# Editing a nanobody against a helix-turn-helix protein

The target is the helix-turn-helix type 11 domain-containing protein from Aliarcobacter cryaerophilus, or possibly one domain of it.

Target sequence: MEHDKLATRLSLIIYKLNQGERLTIESLAHEFGVSRRTIERDMARFSYFDIKKEGKEFFLDEIAVGKLNFDDIKNFAIFSGIKSLFPSLTNQFLK

Starting nanobody, numbered sequentially along its chain: QVQLVQSGGGLVQAGGSLRLSCAASVRLLLLLAMGWYRQAPGKQRELVADIMPYGITNYADSGKGRFTISRDNAKNTVYLQMNRLKPEDTAVYYCHAEPADIAGPGAWGQGTQVTVSS

The predicted pose of the binder on its target:
């Protein structure tokens, strides 16, 4: 299902942000082989986490890096309508 | 359900300006893209412009350089400033919102007529 691909992509992006990476729409579109519009929608969803943007770069506030927990991911999955993929999201995030 | 209430529009001479407004019944945080489509008689509805969080905008070529989309989070409202209007801009303009919840339906405003006379 396309929802599995969405959940996997969002999980990897969240993981990168929680590791302190600074990401761009261009780099993510290239990495995942999807359109810029697709990544724009992904990053729009992450406004849920109050991801910061500076120029072209998106990043998690330094005080929050490494502190997204199980409940944060669960609530995001509910917000995004992908709670049925929740085990996959948490497995990737917790690795 | 997200409700979208449009205002603005009307009759204007070519070269004139109009500002369209669209207020959402929910906080804009709950939405992804919000913006306008338009439909002229006998044509399919087409995107005009939309805006997402972080100031990410998308403009159709037909209005690029003449139209500016913006959002005001405090008022849960998105604006389309239309300058240097041409008769070919005549259409019914519909506000549209895409929800962040993948299972949620999109929402459409009621439509407003924009008529540009030569």
């Amino acid at each position: 299902m396309e929802h599995d691909k969405l959940a996997t992509r969002l999980s990897l992006i969240i993981y990168k942000l929680n590791q302190g990476e600074r990401l761009t729409i261009e780099s993510l579109a290239h990495e995942f082989g999807v359109s810029r519009r697709t990544i724009e929608r992904d990053m729009a969803r992450f406004s849920y986490f109050d991801i910061k943007k500076e120029g072209k770069e998106f990043f998690l506030d330094e005080i929050a890096v490494g502190k997204l927990n199980f409940d944060d991911i669960k609530n995001f999955a509910i917000f995004s309508g992908i709670k049925s993929l929740f085990p996959s999201l948490t497995n990737q995030f917790l690795k | 359900q997200v409700q979208l209430v449009q205002s603005g529009g009307g009759l204007v001479q070519a070269g004139g300006s109009l500002r369209l407004s669209c207020a959402a019944s929910v906080r804009l945080l709950l939405l992804l893209a919000m913006g306008w489509y338009r439909q002229a008689p006998g044509k399919q509805r087409e995107l005009v412009a939309d805006i997402m969080p972080y100031g990410i905008t998308n403009y159709a070529d037909s209005g690029k350089g003449r139209f500016t989309i913006s959002r005001d989070n405090a008022k849960n409202t998105v604006y389309l400033q239309m300058n240097r209007l041409k008769p070919e801009d005549t259409a019914v303009y519909y506000c549209h919102a895409e929800p962040a919840d993948i299972a949620g339906p999109g929402a459409w405003g009621q439509g407003t007529q924009v008529t540009v006379s030569s």

The structures and binding effects described here may be plausible, but all are computed, not measured.

## Position 102 and the CDR1 loop

Step 1. What happens when the nanobody's CDR3 changes from I to F at position 102?

Result: The variant is expected to be a much weaker binder than the starting design. I102 rests against the target's H3, L6 and G81, and its backbone forms a hydrogen bond with that of S80. With F, no reliable bound structure emerges, perhaps because the rigid ring disturbs this fit.

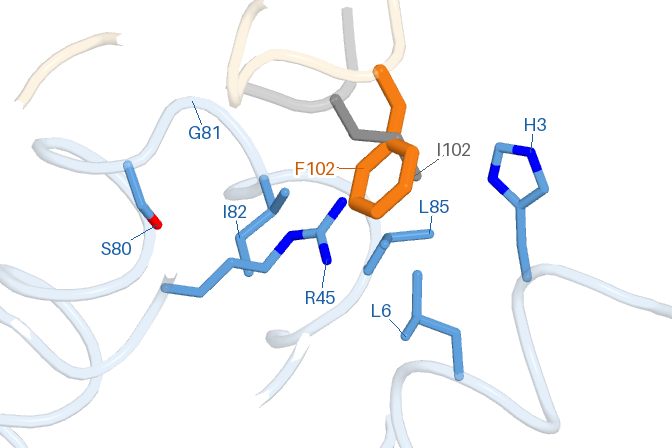
I to F at position 102, with the old side chain gray, the new one orange, and target residues including H3, L6, S80 and G81 blue. Only one of the repeated predictions is pictured each time, with dashes for its possible hydrogen bonds; the text follows the consensus of the predictions, so the two can differ.

Step 2. The start remains the current lead. How does L to F at position 32, in CDR1, compare?

Result: By the model, it is far less likely to bind. L32 lies against A44 and R45 on a target helix, whereas the F variant cannot be placed with confidence. Both residues are hydrophobic, so shape or size may be the issue.

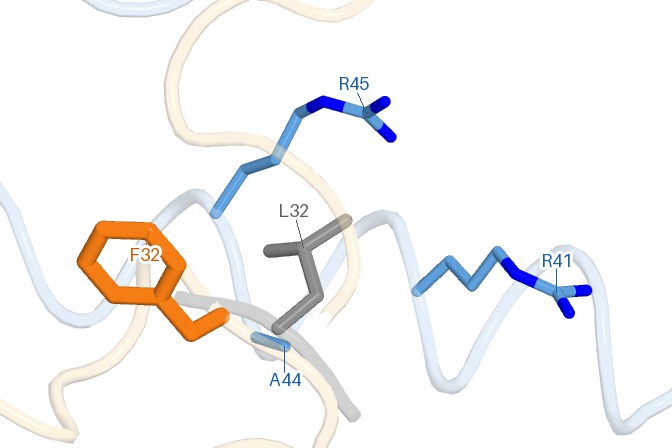
L to F at position 32, overlaid on the earlier pose beside target R41, A44 and R45.

Step 3. What about L to R at position 32?

Result: A much weaker binder is expected. The leucine's contacts give way to an uncertain pose. A positive charge near the target's R41 and R45 could be repelled.

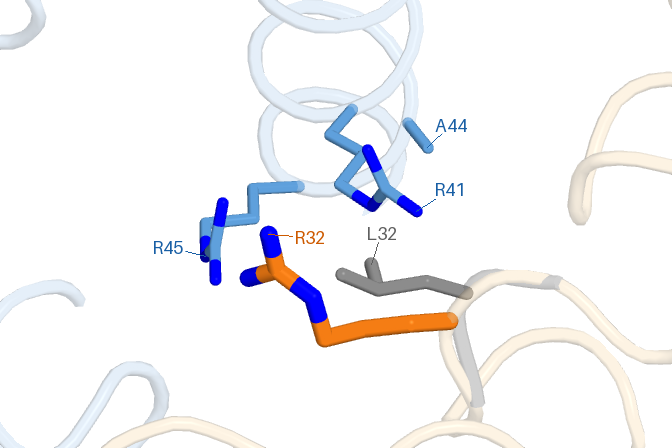
L to R at position 32, overlaid on the earlier pose beside target R41, A44 and R45.

Step 4. What follows from combining L to I at position 32 with two CDR2 edits, Y to L at position 54 and I to Y at position 56?

Result: The combination is far less likely to bind, by the model. In the current lead, Y54 sits against the target's S47, I51, K53 and F58 and hydrogen-bonds to the I51 backbone, while I56 touches E40. Leucine cannot make that side-chain bond, but the variant has no dependable pose and no edit can be singled out.

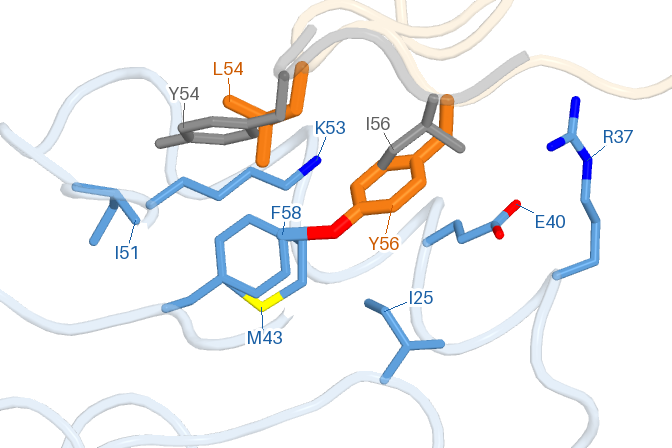
Y to L at position 54 and I to Y at position 56, near target E40, I51, K53 and F58.

Step 5. How does L to W at position 32 fare?

Result: This design is expected to be a much weaker binder. The complex becomes uncertain, which suggests that the space L32 fills beside the target's A44 and R45 does not suit a large ring.

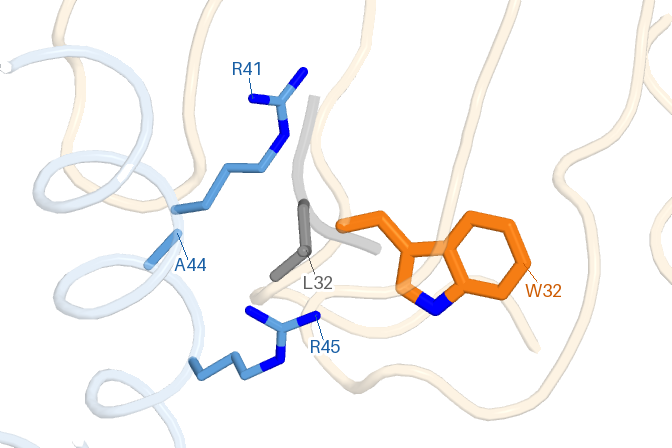
L to W at position 32, overlaid on the earlier pose beside target R41, A44 and R45.

Step 6. What does A to P at position 33, also in CDR1, do?

Result: The model makes it far less likely to bind. A33 only grazes the target's R37, so lost contact hardly explains why the variant has no settled pose. Proline restricts the backbone and may displace neighboring L32.

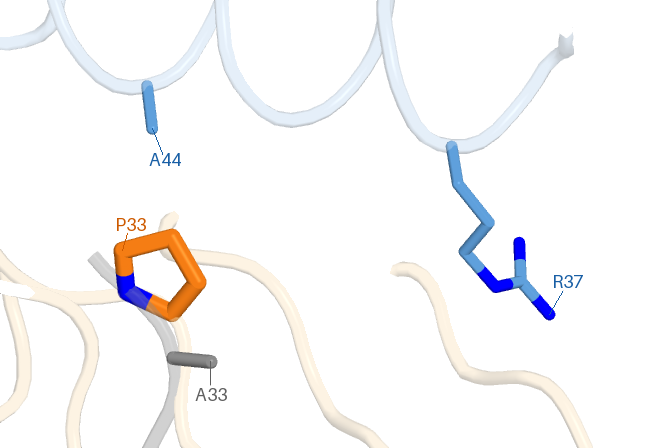
A to P at position 33, near target R37 and A44.

## CDR2 and the flanking loops

Step 7. What comes of making P to E at position 53, Y to W at position 54 and I to T at position 102 together?

Result: The expected outcome is a much weaker binder. E53 keeps the proline's contact with the target's S47 but loses A44. W54 gains contact with M43, hydrogen-bonding to its backbone instead of I51's, and loses K53. T102 merely brushes L6 and R45, without the backbone bond to S80, and the nanobody's E98 stops packing against R41. Any of these edits could contribute.

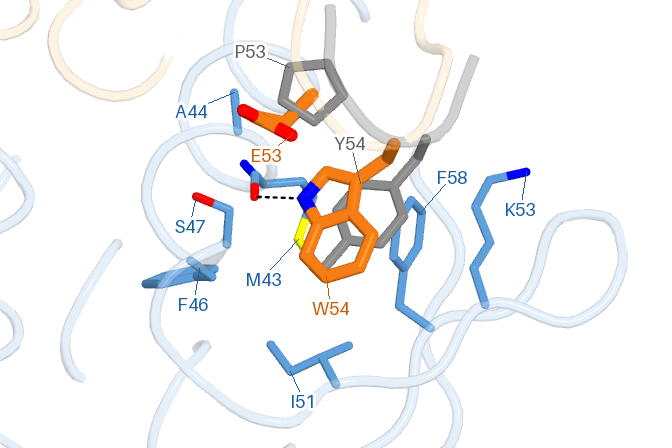
Y to W at position 54 and P to E at position 53, near target M43, A44, S47, I51 and F58.

Step 8. What is the effect of L to I at position 29, in CDR1?

Result: Binding is far less likely, by the model. L29 has only faint contact with the target's S47, Y48 and F79, yet the I variant cannot be positioned reliably. The contacts do not explain this.

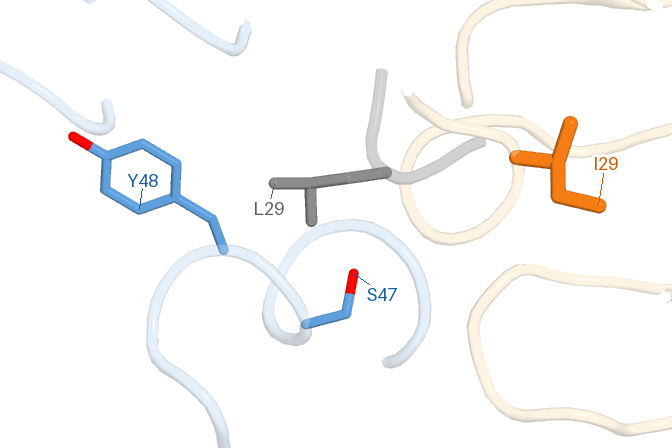
L to I at position 29, overlaid on the earlier pose beside target S47 and Y48.

Step 9. How does the nanobody respond to D to Y at position 50, in CDR2?

Result: It is expected to be a much weaker binder. Its D50 forms a salt bridge with the target's R37, whereas neutral Y50 only leans against that arginine. The nanobody's M52 also loses R37 and A44, and its L30 loses F79. The charge pair may help hold the wider interface in place.

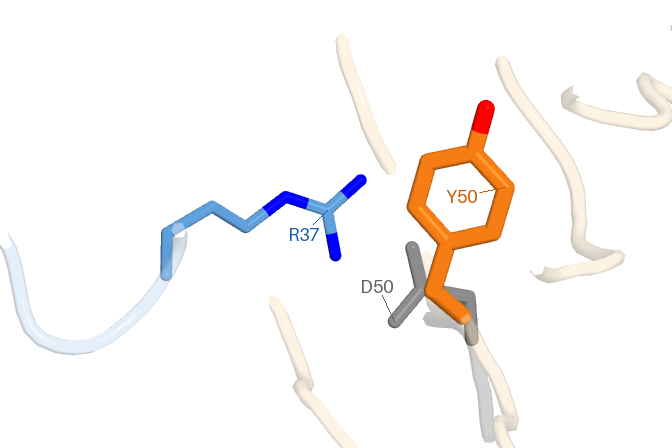
D to Y at position 50, beside target R37.

## CDR3 and the target's F79 to G81

Step 10. What happens with A to N at position 103, in CDR3?

Result: This variant is more likely to bind, by the model, and becomes the current lead. A103 has no consistent contact, but N103 hydrogen-bonds to the backbone of the target's G81. An amide plausibly suits this loop, where glycine leaves the backbone accessible. The nanobody's Y54 also gains contact with M43.

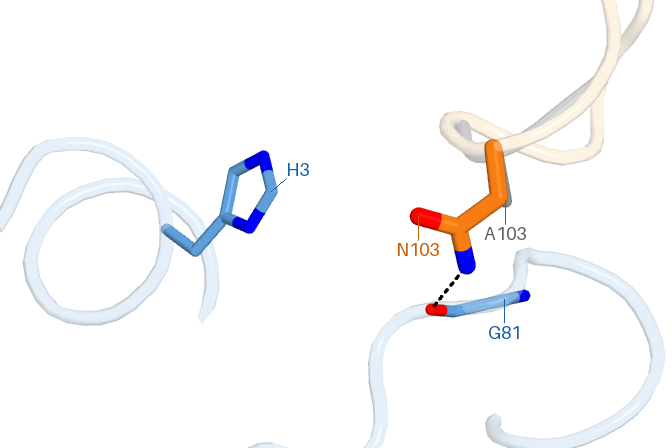
A to N at position 103, near target H3 and G81.

Step 11. What do L to Y at position 32, A to T at position 100 and D to P at position 101 do together?

Result: They are expected to give a much weaker binder. In the current lead, L32 meets the target's R41, A44 and R45, A100 touches F79 and makes a backbone hydrogen bond to R45, and D101 rests on S80. The variant has no trustworthy pose. Y32 resembles the rings tried earlier, but its role is not isolated.

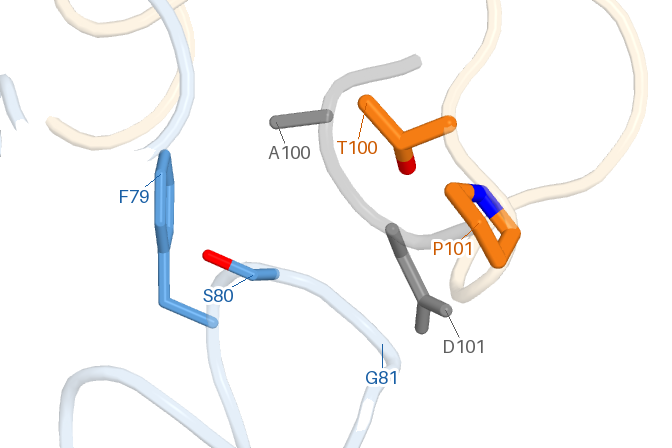
D to P at position 101 and A to T at position 100, near target F79, S80 and G81.

Step 12. How does D to Y at position 101 fare alone?

Result: By the model, it is much less likely to bind. D101 contacts the target's S80, while Y101 leaves the binding arrangement unresolved. The small acidic residue may help shape CDR3.

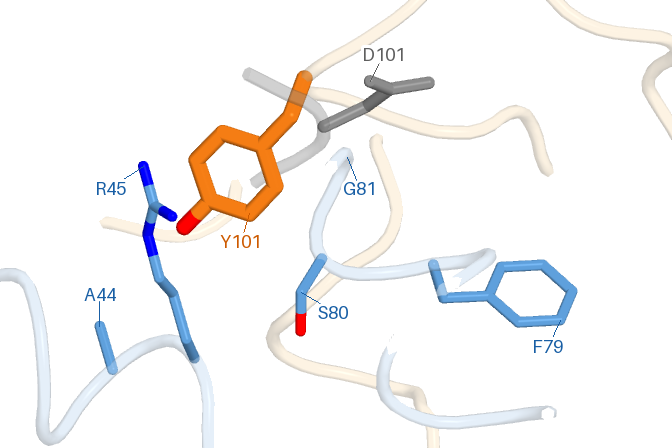
D to Y at position 101, near target R45, F79, S80 and G81.

Step 13. What about A to M at position 100?

Result: A stronger binder is expected, and the edit joins N103 in the current lead. M100 retains the backbone bond to the target's R45 and the contact with F79, and now packs against R45 too. Its flexible, nonpolar chain probably fills space that alanine leaves open, though the nanobody's M52 loses contact with R37.

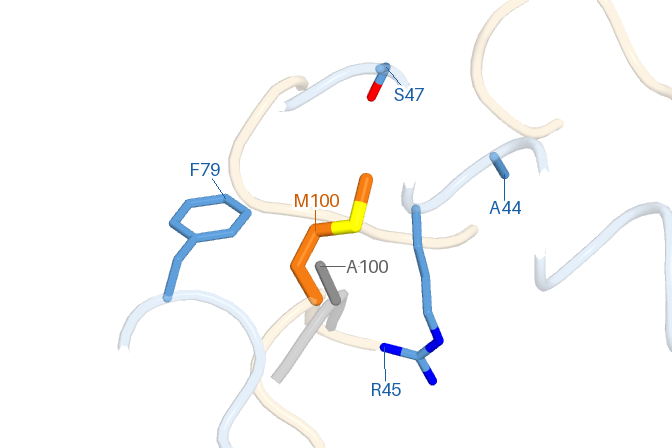
A to M at position 100, near target R45 and F79.

## Position 54 and the residues near the target's R37

Step 14. What does Y to T at position 54 do?

Result: The variant is far less likely to bind, by the model. Y54 here spans the target's M43, A44, S47, I51, K53 and F58 and bonds to the I51 backbone. With T, the pose is uncertain, probably because the side chain is too short to cover this patch.

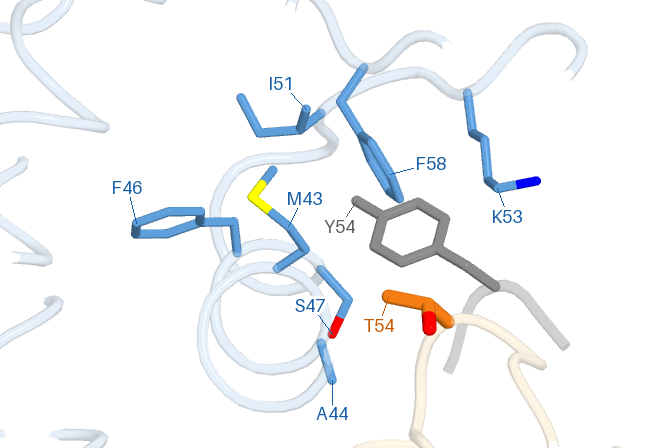
Y to T at position 54, overlaid on the earlier pose near target M43, S47, I51, K53 and F58.

Step 15. What follows from L to S at position 29, A to V at position 33 and N to H at position 58?

Result: This design is expected to be a stronger binder, and all three edits enter the current lead. S29 skims the target's F79 as L29 does, and H58 skims R37 as N58 does. V33 adds light contact with R37 and R41, and the nanobody's M52 regains R37. Closer packing there may help, but no edit can take the credit alone.

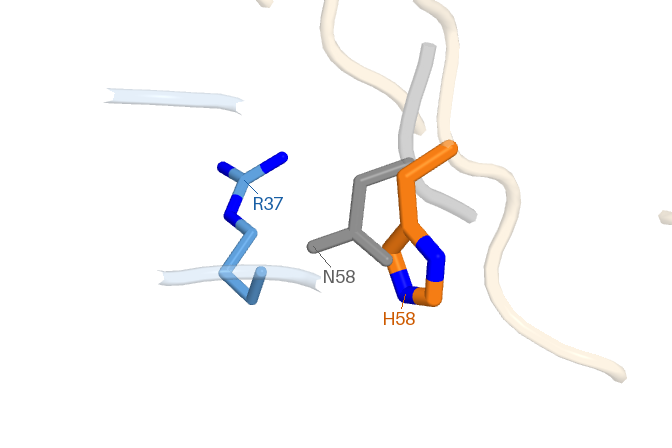
N to H at position 58, beside target R37.

Step 16. How does Y to A at position 54 compare?

Result: A weaker binder is expected, so the current lead stands. A54 keeps no lasting contact with the target, giving up both the tyrosine's broad packing and its hydrogen bond to I51.

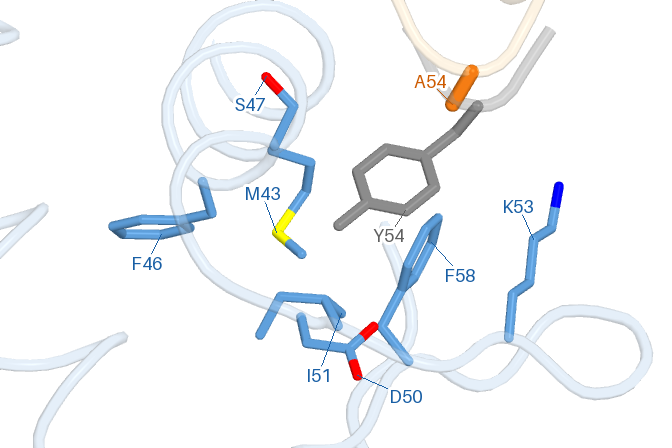
Y to A at position 54, near target M43, S47, I51, K53 and F58.

## What this target wants from a binder

The best design comes from step 15 and carries S29, V33, H58, M100 and N103. It is expected to be a much stronger binder than the start, and its modelled interface is confident.

Final sequence: QVQLVQSGGGLVQAGGSLRLSCAASVRLSLLLVMGWYRQAPGKQRELVADIMPYGITHYADSGKGRFTISRDNAKNTVYLQMNRLKPEDTAVYYCHAEPMDINGPGAWGQGTQVTVSS

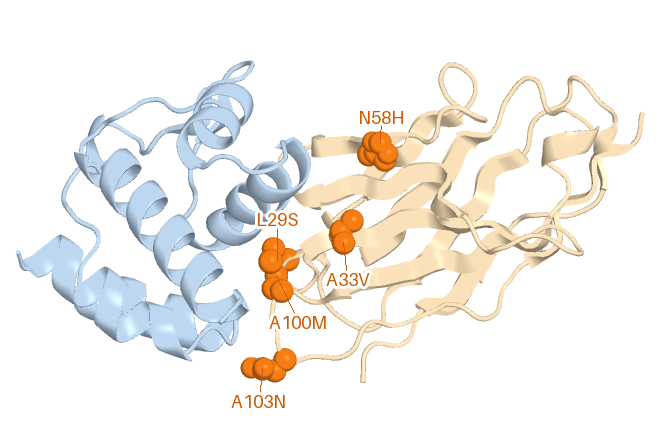
The final complex, with the target pale blue, the nanobody pale orange and side chains that differ from the start as orange spheres.

Along the target's helix from R37 to S47, the predictions favor acidic partners for its arginines, with nanobody D50 pairing with R37 and E98 with R41. Nonpolar L32, M52, P53 and I56 cover the same helix. Beside it, they favor tyrosine at position 54, whose ring packs broadly while its hydroxyl can reach the target's I51 backbone.

In CDR3, they favor a flexible nonpolar side chain, M100, against the target's R45 and F79. I102 supplies nonpolar packing on G81 and I82 and a backbone bond to S80, while the amide of N103 suits the G81 backbone.

The predictions argue against aromatic or positive residues at nanobody position 32, small ones at 54, isoleucine at 29, proline at 33, tyrosine at 50 or 101, and phenylalanine at 102.